# Design review: a minibinder for a phage pyrimidine dimer DNA glycosylase/endonuclease

Target, a pyrimidine dimer DNA glycosylase/endonuclease from unclassified Caudoviricetes: MNIFVTHMSPVLAARNLDNLRLNKMVVETAQLLCTAHHLKKGSRAKVIYKPTHQNHPCAVWVRESFGNYNWAYRHFAALAAEFESRNGKVHKTWADLKDVLEKVPKGITNVARTPFPNCTPHKDMELIEAYRLTMTEKWQADVEAGRTPKWGERLTPPF

Starting binder, 65 residues: TREQILEVLSRFTDENAEEALFIVAIVAEASEGSGDESFTDEDALVILEERAEDIAMFGDPDDLR

The two are predicted to dock like this:
């Protein structure tokens, strides 16, 4: 359920994800945005996912401000675009939700982006460094389990 | 790996297990027809373990069994 802030750019953060996490994060980022709609007077369209993990720091952050929601939506779009680039097809979650989630819930406070939450085990280091170490640890665990993380045609690993 | 999947799912509430499997199903469907390897039980296990970690770190203490 984390927004993996490996870069302050929502586009570059999306491009850093391995193929499995990229696919998963299209879905989970949509869940964060859908939860904001449920809790902040957003859309009630049937396509909206059920609310989930509403007390997760990333979920709270997404609905905390207009700037946060917009950054998360740009990240959702970037994840979906990167998925399409690597796989040659449109992600179903993006196709279903892109239009409804583009509209910021009316109940969200109209203020700028606030500091990203550090949702990693690494509380003592800089935010981007903490998320990069967390992703590196996940890829290392994949390799130890006999899985090979891949990034389509991008450099591996990105950091 | 199937046995490990069942073990991880046993740690969820029924509602959290249904949601985790919903995510797995969408990710698996999105993987099909991409020209890469099929979605595997190991891929599903990674997704489920990461959901369990999120719940353990940030969820209600009773969200895992």
């Amino acid at each position: 359920m984390n927004i993996f802030v490996t870069h302050m750019s929502p586009v570059l953060a999306a491009r850093n994800l391995d193929n499995l996490r990229l696919n998963k994060m299209v879905v989970e980022t949509a869940q964060l945005l859908c939860t904001a709609h449920h809790l902040k007077k957003g859309s009630r369209a049937k396509v909206i996912y059920k609310p989930t993990h509403q007390n997760h720091p990333c979920a709270v952050w997404v609905r905390e401000s207009f700037g946060n929601y917009n950054w998360a939506y740009r990240h959702f779009a970037a994840l979906a675009a990167e998925f399409e680039s690597r796989n040659g097809k449109v992600h179903k979650t993006w196709a279903d939700l892109k239009d409804v989630l583009e509209k910021v819930p009316k109940g969200i406070t109209n203020v700028a982006r606030t500091p990203f939450p550090n949702c990693t085990p690494h509380k003592d280091m800089e935010l981007i460094e903490a998320y990069r170490l967390t992703m590196t640890e996940k890829w290392q665990a994949d390799v130890e389990a006999g899985r090979t993380p891949k990034w389509g045609e991008r450099l591996t690993p990105p950091f | 790996t199937r046995e490990q999947i069942l073990e991880v799912l046993s740690r969820f509430t029924d509602e959290n297990a249904e949601e985790a499997l919903f995510i797995v199903a969408i990710v698996a469907e999105a993987s099909e027809g991409s020209g890469d390897e099929s979605f595997t039980d190991e891929d599903a296990l990674v997704i489920l373990e990461e959901r369990a970690e999120d719940i353990a770190m940030f969820g209600d203490p009773d969200d895992l069994r």

The binder meets the site mainly through its second and third helices. The middle of the site is a helical stretch of the target that mixes greasy L20 and V27 with R21, N23, K24, E28 and Q31. On one side lie the target's F83, N87 and the K89 to K92 segment; on the other are its N-terminus and the loop from Y49 to P57.

All structures and binding outcomes here come from computation, and none has been measured in a laboratory. Each mutant is built on the baseline, the best design so far, which changes only when a mutant improves on it.

Mutant 1. Compared with the baseline, the binder carrying E29→D and E50→R shows a large loss of predicted affinity. On helix 3, binder E50 forms salt bridges with target R21, K24 and K138. Arginine replaces these with like charges next to R21 and K138, and binder E53 also loses its bridge to K138. The charge reversal is the likelier cause, since binder position 29 merely goes from grazing the target to a backbone hydrogen bond with its K89.

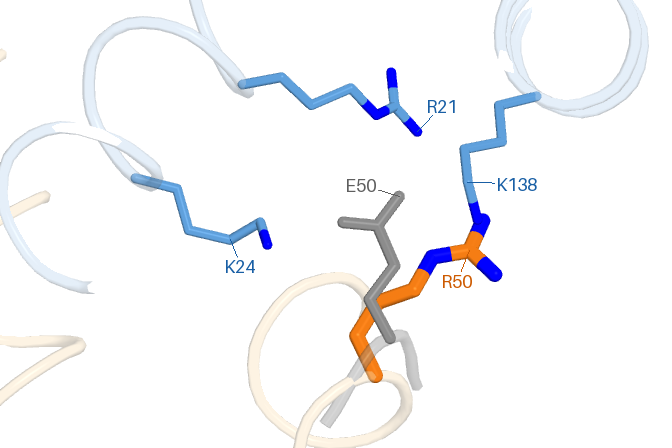
Binder mutation E50→R beside target R21, K24 and K138, with the old side chain in gray, the new one in orange and target residues in blue. Each close-up shows one of several predicted models, with close polar atoms joined by dashes; the description keeps to bonds found in a majority of the models.

Mutant 2. A30→L with F58→M leaves an equally good binder in the prediction. On helix 2, binder L30 keeps alanine's backbone hydrogen bond to target K89 and its contact with H91, while trading F83 for K92. Near the end of helix 3, binder M58 stays on target H56 and exchanges P57 and C119 for H53. Both positions seem to have some latitude, though opposing effects could cancel.

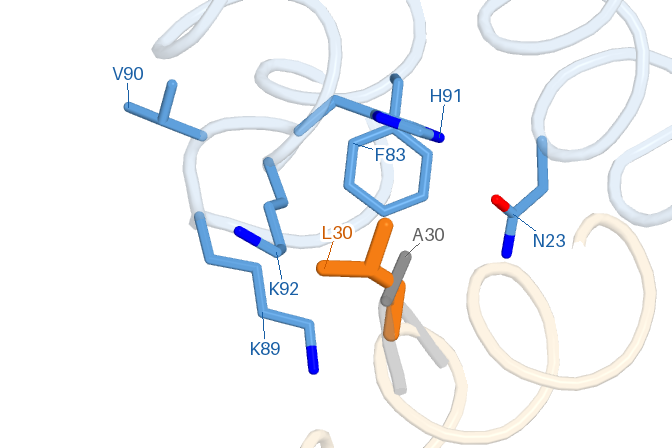
Binder mutation A30→L with target F83, K89, H91 and K92.

Mutant 3. Assessed together, V27→A, E29→R, E50→S and I55→L are predicted to underperform the baseline badly. Binder A27 keeps a backbone hydrogen bond to target N23 but loses valine's packing against N23 and K24, and binder S50 has none of glutamate's salt bridges. Binder R29 remains peripheral, and L55 still rests on target H53. The shortened side chains at 27 and 50 are the likely culprits.

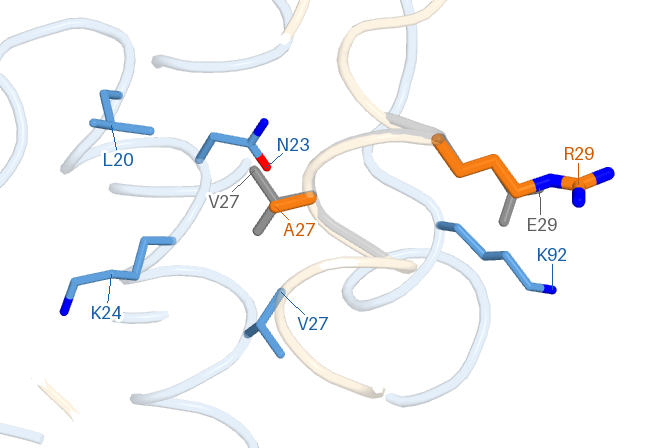
Binder mutations V27→A and E29→R with target N23, K24, V27 and K92.

Mutant 4. When it comes to F22→V, I26→V, E32→L and D54→R, modelled binding gets much worse. Binder V22 no longer reaches target Y49, while positions 26 and 32 keep their contacts. Binder R54 turns an unfavorable approach to target E28 into a salt bridge, but gives up a hydrogen bond to the backbone of M1. Nearby, binder R51 loses its hydrogen bonds to target Q31 and T52. The new bridge apparently cannot pay for these losses.

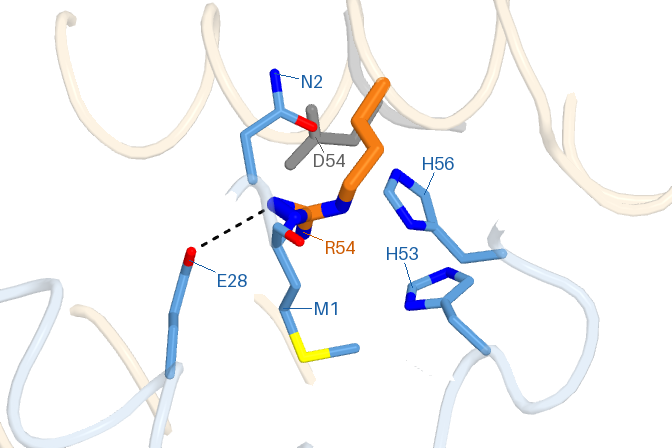
Binder mutation D54→R with target M1, N2, E28 and H56.

Mutant 5. F22→M, E29→Q, I55→V and F58→I, applied to this binder, yield a far looser predicted complex. No reliable binding arrangement emerges, so the new contacts cannot be read. In the baseline, binder F22, I55 and F58 cover target Y49, H53 and the H56/P57/C119 patch respectively, and trimming them all at once may remove too much packing.

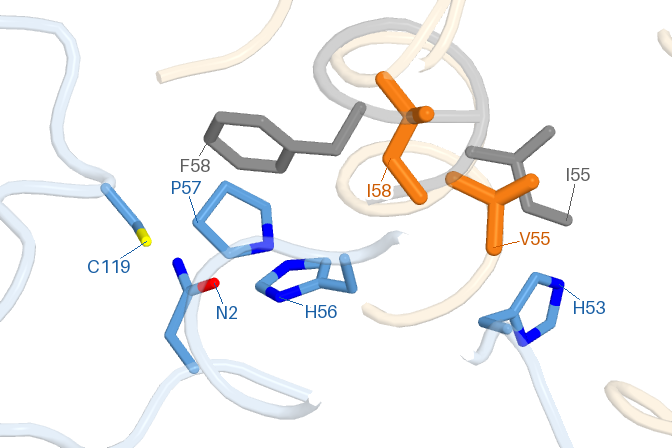
Binder mutations F58→I and I55→V with target H53, H56, P57 and C119.

Mutant 6. Against the baseline, the binder with I26→W, A30→W, V46→W and F58→N shows a steep drop in computed affinity. Each tryptophan finds something to lie on, but binder W30 leaves target F83 and W46 leaves target R147. Binder N58 keeps phenylalanine's neighbors. Elsewhere, binder E19 and R51 lose their hydrogen bonds to target T52, and binder E53 its bridge to target K138. The added bulk may disturb the fit of the helices.

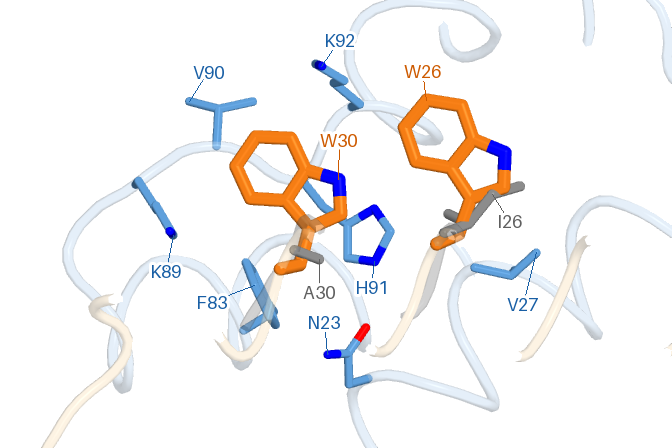
Binder mutations A30→W and I26→W with target V27, F83, H91 and K92.

Mutant 7. I23→L with A30→D leaves a weaker predicted binder. On helix 2, binder L23 still touches target V27 but moves from Q31 to K24 and E28, and binder R51 loses its hydrogen bonds to target T52 and H53. Binder D30 keeps alanine's contacts and adds a hydrogen bond to the backbone of target K92. Either the repacking at 23 or a partly buried charge at 30 could be responsible.

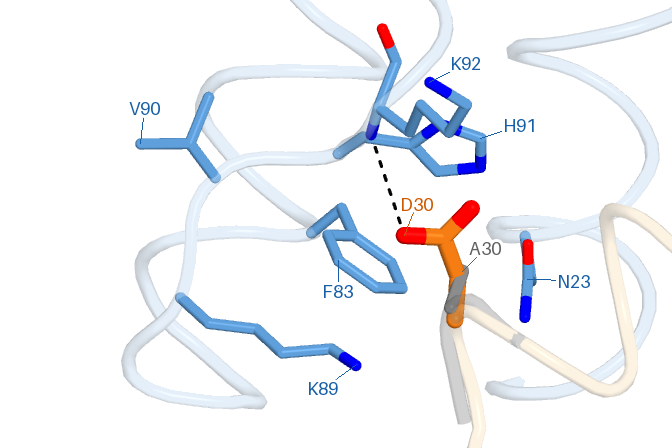
Binder mutation A30→D with target F83, K89, H91 and K92.

Mutant 8. With I55→F and F58→N, the binder is expected to fall far short of the baseline. Binder F55 still lies on target H53, and N58 trades packing on target P57 for a hydrogen bond to the backbone of C119. The whole binder shifts, however, pulling its F22 off target Y49 and its I23 off target V27 and Q31. A larger ring at 55 may be levering helix 2 away, although the mutations are not tested apart.

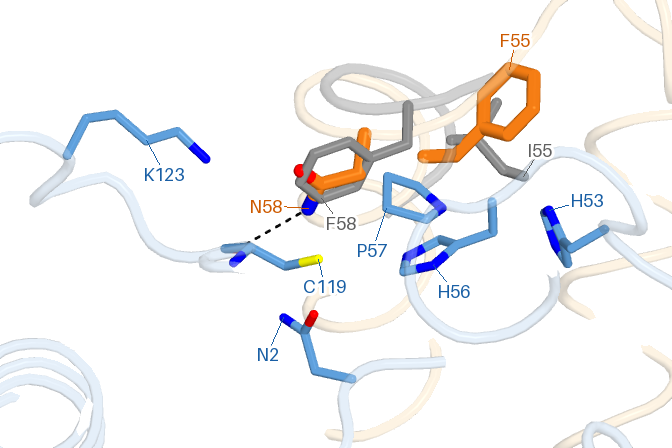
Binder mutations F58→N and I55→F with target H53, H56, P57 and C119.

Mutant 9. For E19→T and F58→S, modelled binding gets better. Early in helix 2, binder T19 keeps glutamate's hydrogen bond to target T52, now packs against that residue, and adds a backbone hydrogen bond to target Q31. Binder N16 gains contact with target H53, and binder E18 a salt bridge to target K50. Binder S58 keeps target H56 and P57 but loses C119. The shorter threonine plausibly lets the helix settle against the loop. Both mutations enter the baseline.

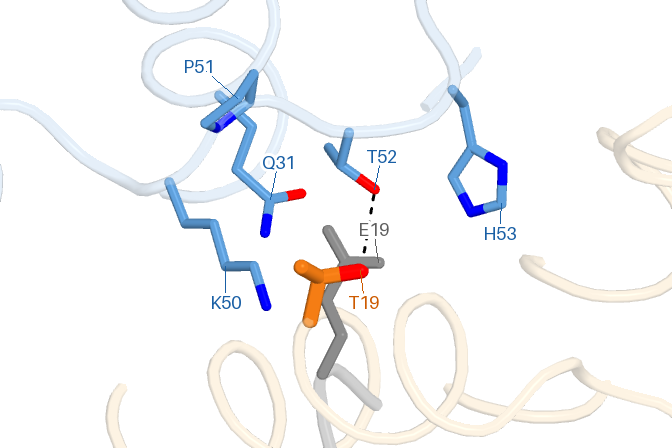
Binder mutation E19→T with target Q31, K50, T52 and H53.

Mutant 10. The combination of L6→E, A30→N, D54→S and S58→F yields a tighter predicted binder. Binder N30 keeps alanine's contacts and hydrogen bonds to the backbone of target K92, as aspartate did, but without a charge. Binder S54 removes the like charge near target E28 while hydrogen bonding to H53, H56 and the backbone of M1. The restored binder F58 regains target C119, and E6 on helix 1 has no lasting target contact. Binder T19 loses its hydrogen bonds. Credit cannot be divided among the mutations, and all are carried forward.

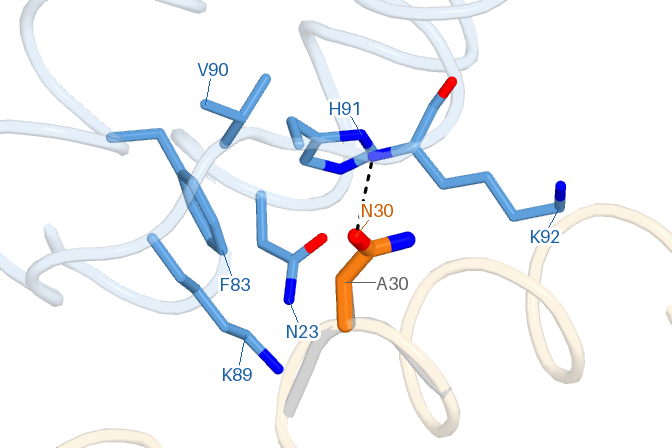
Binder mutation A30→N with target F83, K89, H91 and K92.

Mutant 11. Relative to this baseline, the binder carrying R51→L and S54→L shows a large loss of predicted affinity. Binder R51 gives up its salt bridge to target E28 and hydrogen bond to T52, and binder S54 all its hydrogen bonds. The leucines simply lean on the target's N-terminus. Hydrophobic contact seems a poor substitute in such a polar region.

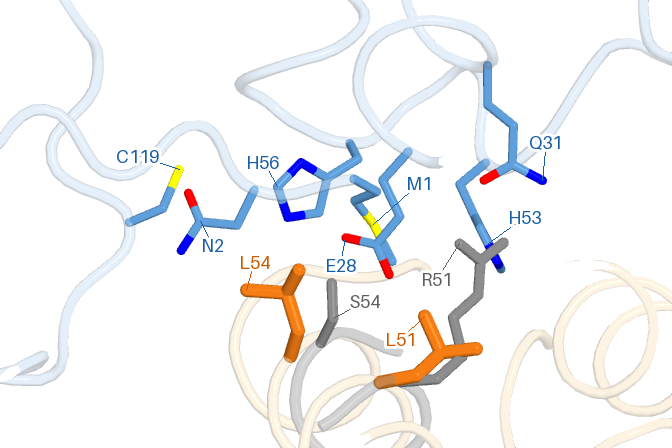
Binder mutations S54→L and R51→L with target M1, N2, E28 and H53.

Mutant 12. V27→Q with I55→H leaves a much weaker binder in the model. Binder Q27 adds hydrogen bonds to the backbone of target L20 and K24, and H55 adds one to target H53. But binder S31 and S54 lose hydrogen bonds to target N23 and H53 respectively, and binder F58 leaves target H56. The contacts alone do not explain so large a drop; the original branched hydrophobic side chains may simply fit better.

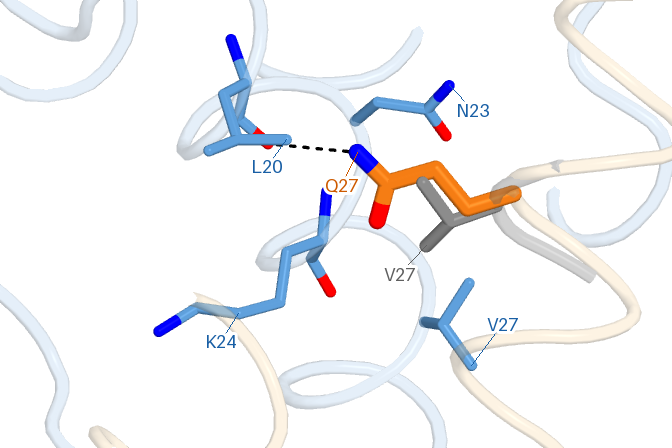
Binder mutation V27→Q with target L20, N23 and K24.

Mutant 13. Assessed alone, T1→V is predicted to outperform the baseline. Neither residue makes a stable target contact from the binder's N-terminus. Elsewhere, binder N16 returns to target H53, binder S54 switches a hydrogen bond from target H53 to N2, and binder F58 moves from target H56 to T120. Any effect is presumably indirect, and these shifts do not clearly account for it. V1 joins the baseline.

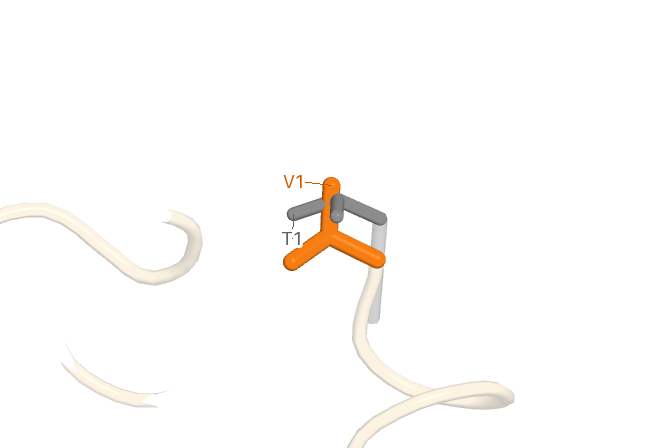
Binder mutation T1→V, with no target residue close enough to be drawn.

Mutant 14. With E37→D, computed binding stays about where it was. In the loop between helices 2 and 3, the shorter binder side chain loses its packing on target K150 but keeps the salt bridge. Either acid evidently serves here, and the baseline retains E37.

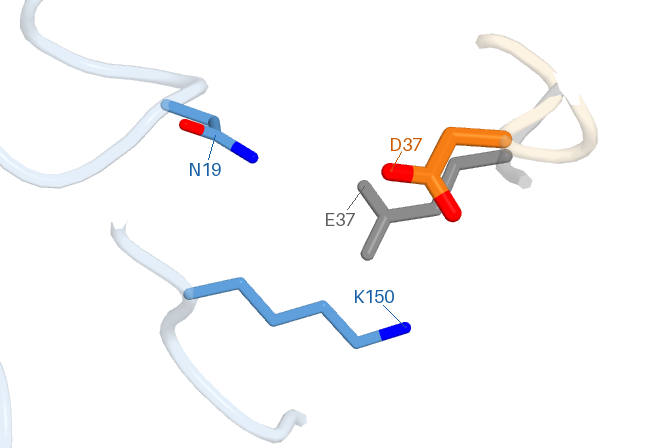
Binder mutation E37→D with target N19 and K150.

Mutant 15. E18→R, applied to the baseline, yields a looser predicted binder. Binder E18 forms a salt bridge with target K50, whereas arginine finds no lasting partner. Binder N16 also leaves target H53, and binder R51 loses its hydrogen bond to target Q31. As a lone mutation, this is good evidence that the lysine favors an acid opposite it.

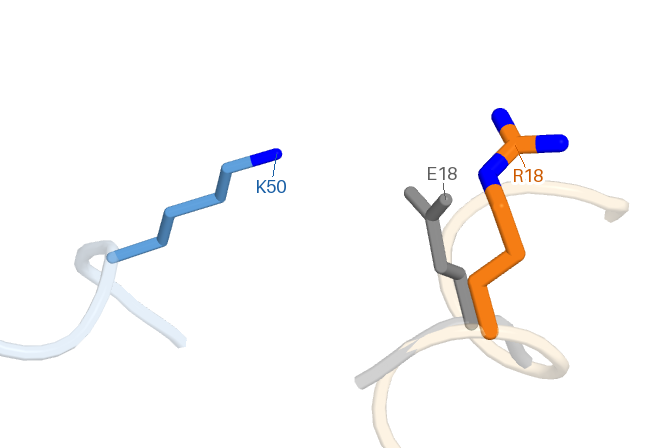
Binder mutation E18→R with target K50.

Mutant 16. Compared with the baseline, the binder with F39→I and I47→A shows a loss of modelled affinity. On helix 3, binder I47 packs against target L20 and K24, while alanine hardly reaches K24. Binder loop residue 39 loses its faint contact with target L20, and S34 in the same loop lets go of target N87. Thinner packing around L20 and a disturbed loop may both contribute.

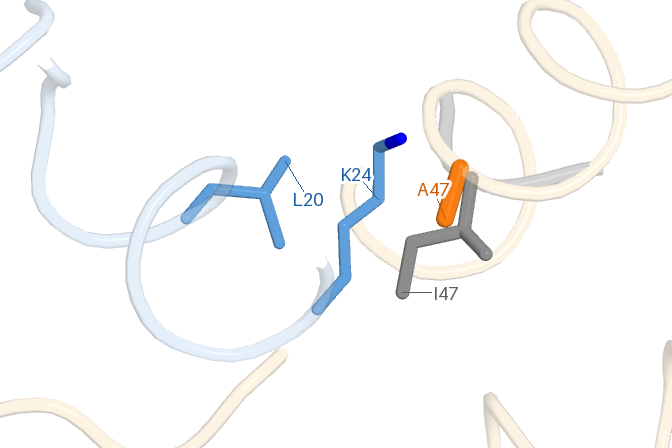
Binder mutation I47→A with target L20 and K24.

Mutant 17. E29→Y, S34→L, F39→L and S54→I leave a weaker predicted binder. Binder positions 29 and 39 keep much the same contacts. Binder L34 loses serine's hydrogen bond to target N87, and I54 loses those to target N2 and H56; both offer only packing instead. As with leucine at 54, replacing a hydroxyl with a hydrophobic group is a plausible cost.

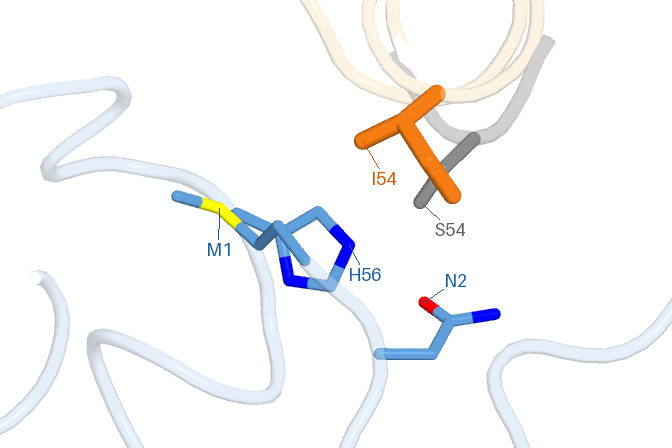
Binder mutation S54→I with target M1, N2 and H56.

Mutant 18. The binder with S31→Q is expected to perform like the baseline. At the end of helix 2, binder S31 hydrogen bonds to target N23, while glutamine only brushes L20, N23 and K89. That hydrogen bond therefore appears dispensable. The baseline keeps serine.

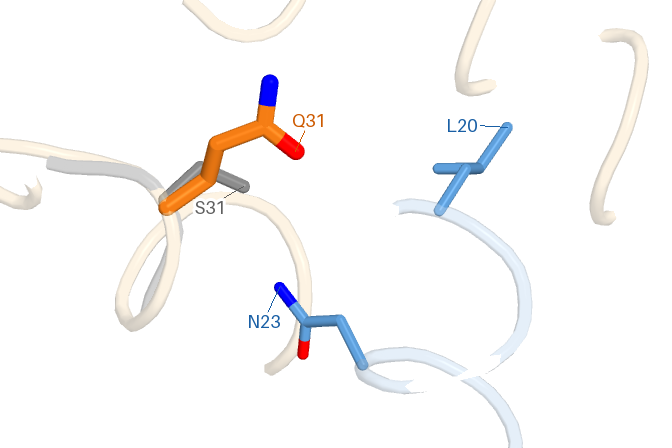
Binder mutation S31→Q with target L20 and N23.

Mutant 19. When it comes to I47→D and D63→H, predicted binding gets far worse, and the complex cannot be modelled with confidence. In the baseline, binder I47 lies against target L20 and K24, and D63 in the binder's tail hydrogen bonds to target H53. Putting a charge on the hydrophobic patch may be the larger problem, but the tail mutation could also matter.

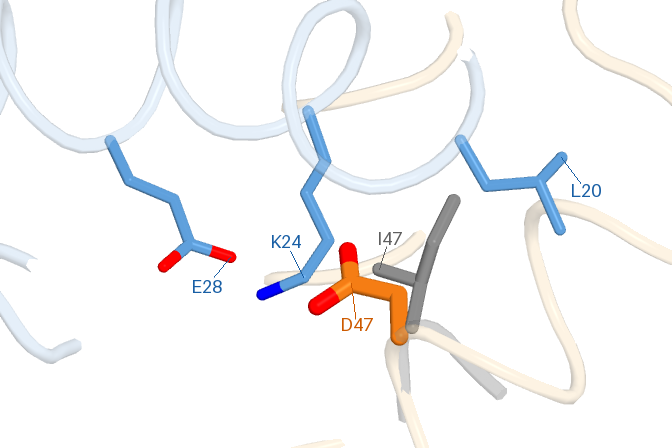
Binder mutation I47→D with target L20, K24 and E28.

The best design is mutant 13, which carries T1→V, L6→E, E19→T, A30→N and D54→S, with phenylalanine restored at 58. It is predicted to bind far better than the start, through a confidently modelled interface.

Final binder: VREQIEEVLSRFTDENAETALFIVAIVAENSEGSGDESFTDEDALVILEERAESIAMFGDPDDLR

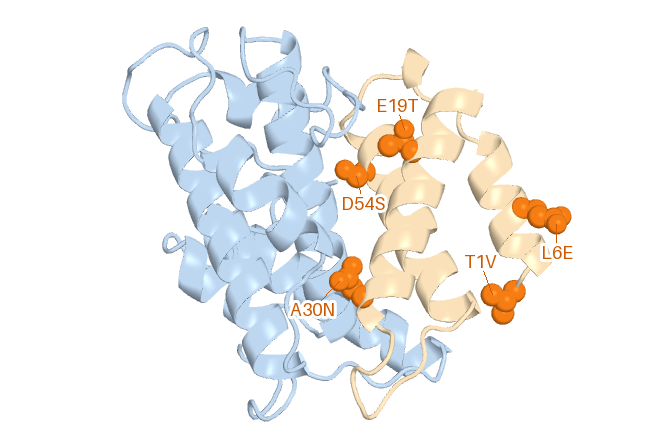
The whole final complex, with the target in pale blue, the binder in pale orange and side chains that differ from the start as orange spheres.

For this target, the predictions favor a snug hydrophobic center. Binder I23, I26, V27, V46 and I47 cover the target's helical stretch from L20 to Q31, flanked by binder F22 on target Y49 and binder I55 on target H53. Every mutant that alters one of these scores a predicted loss, though always in company with other mutations. Binder position 58 is more forgiving, with serine and phenylalanine each appearing in an improved design.

Around that center, the predictions favor matched charges: binder E50 against target R21, K24 and K138, binder R51 against target E28, binder E18 against target K50, and either acid at binder 37 against target K150. Small, neutral polar side chains appear to suit binder 19, 30 and 54, with threonine by target T52, asparagine by the K89 to K92 segment and serine by N2 and H56. The changes to avoid, on these predictions, are reversing those charges, shrinking or charging the hydrophobic center, crowding it with large rings, and replacing the polar groups at binder 51 and 54 with hydrophobic ones.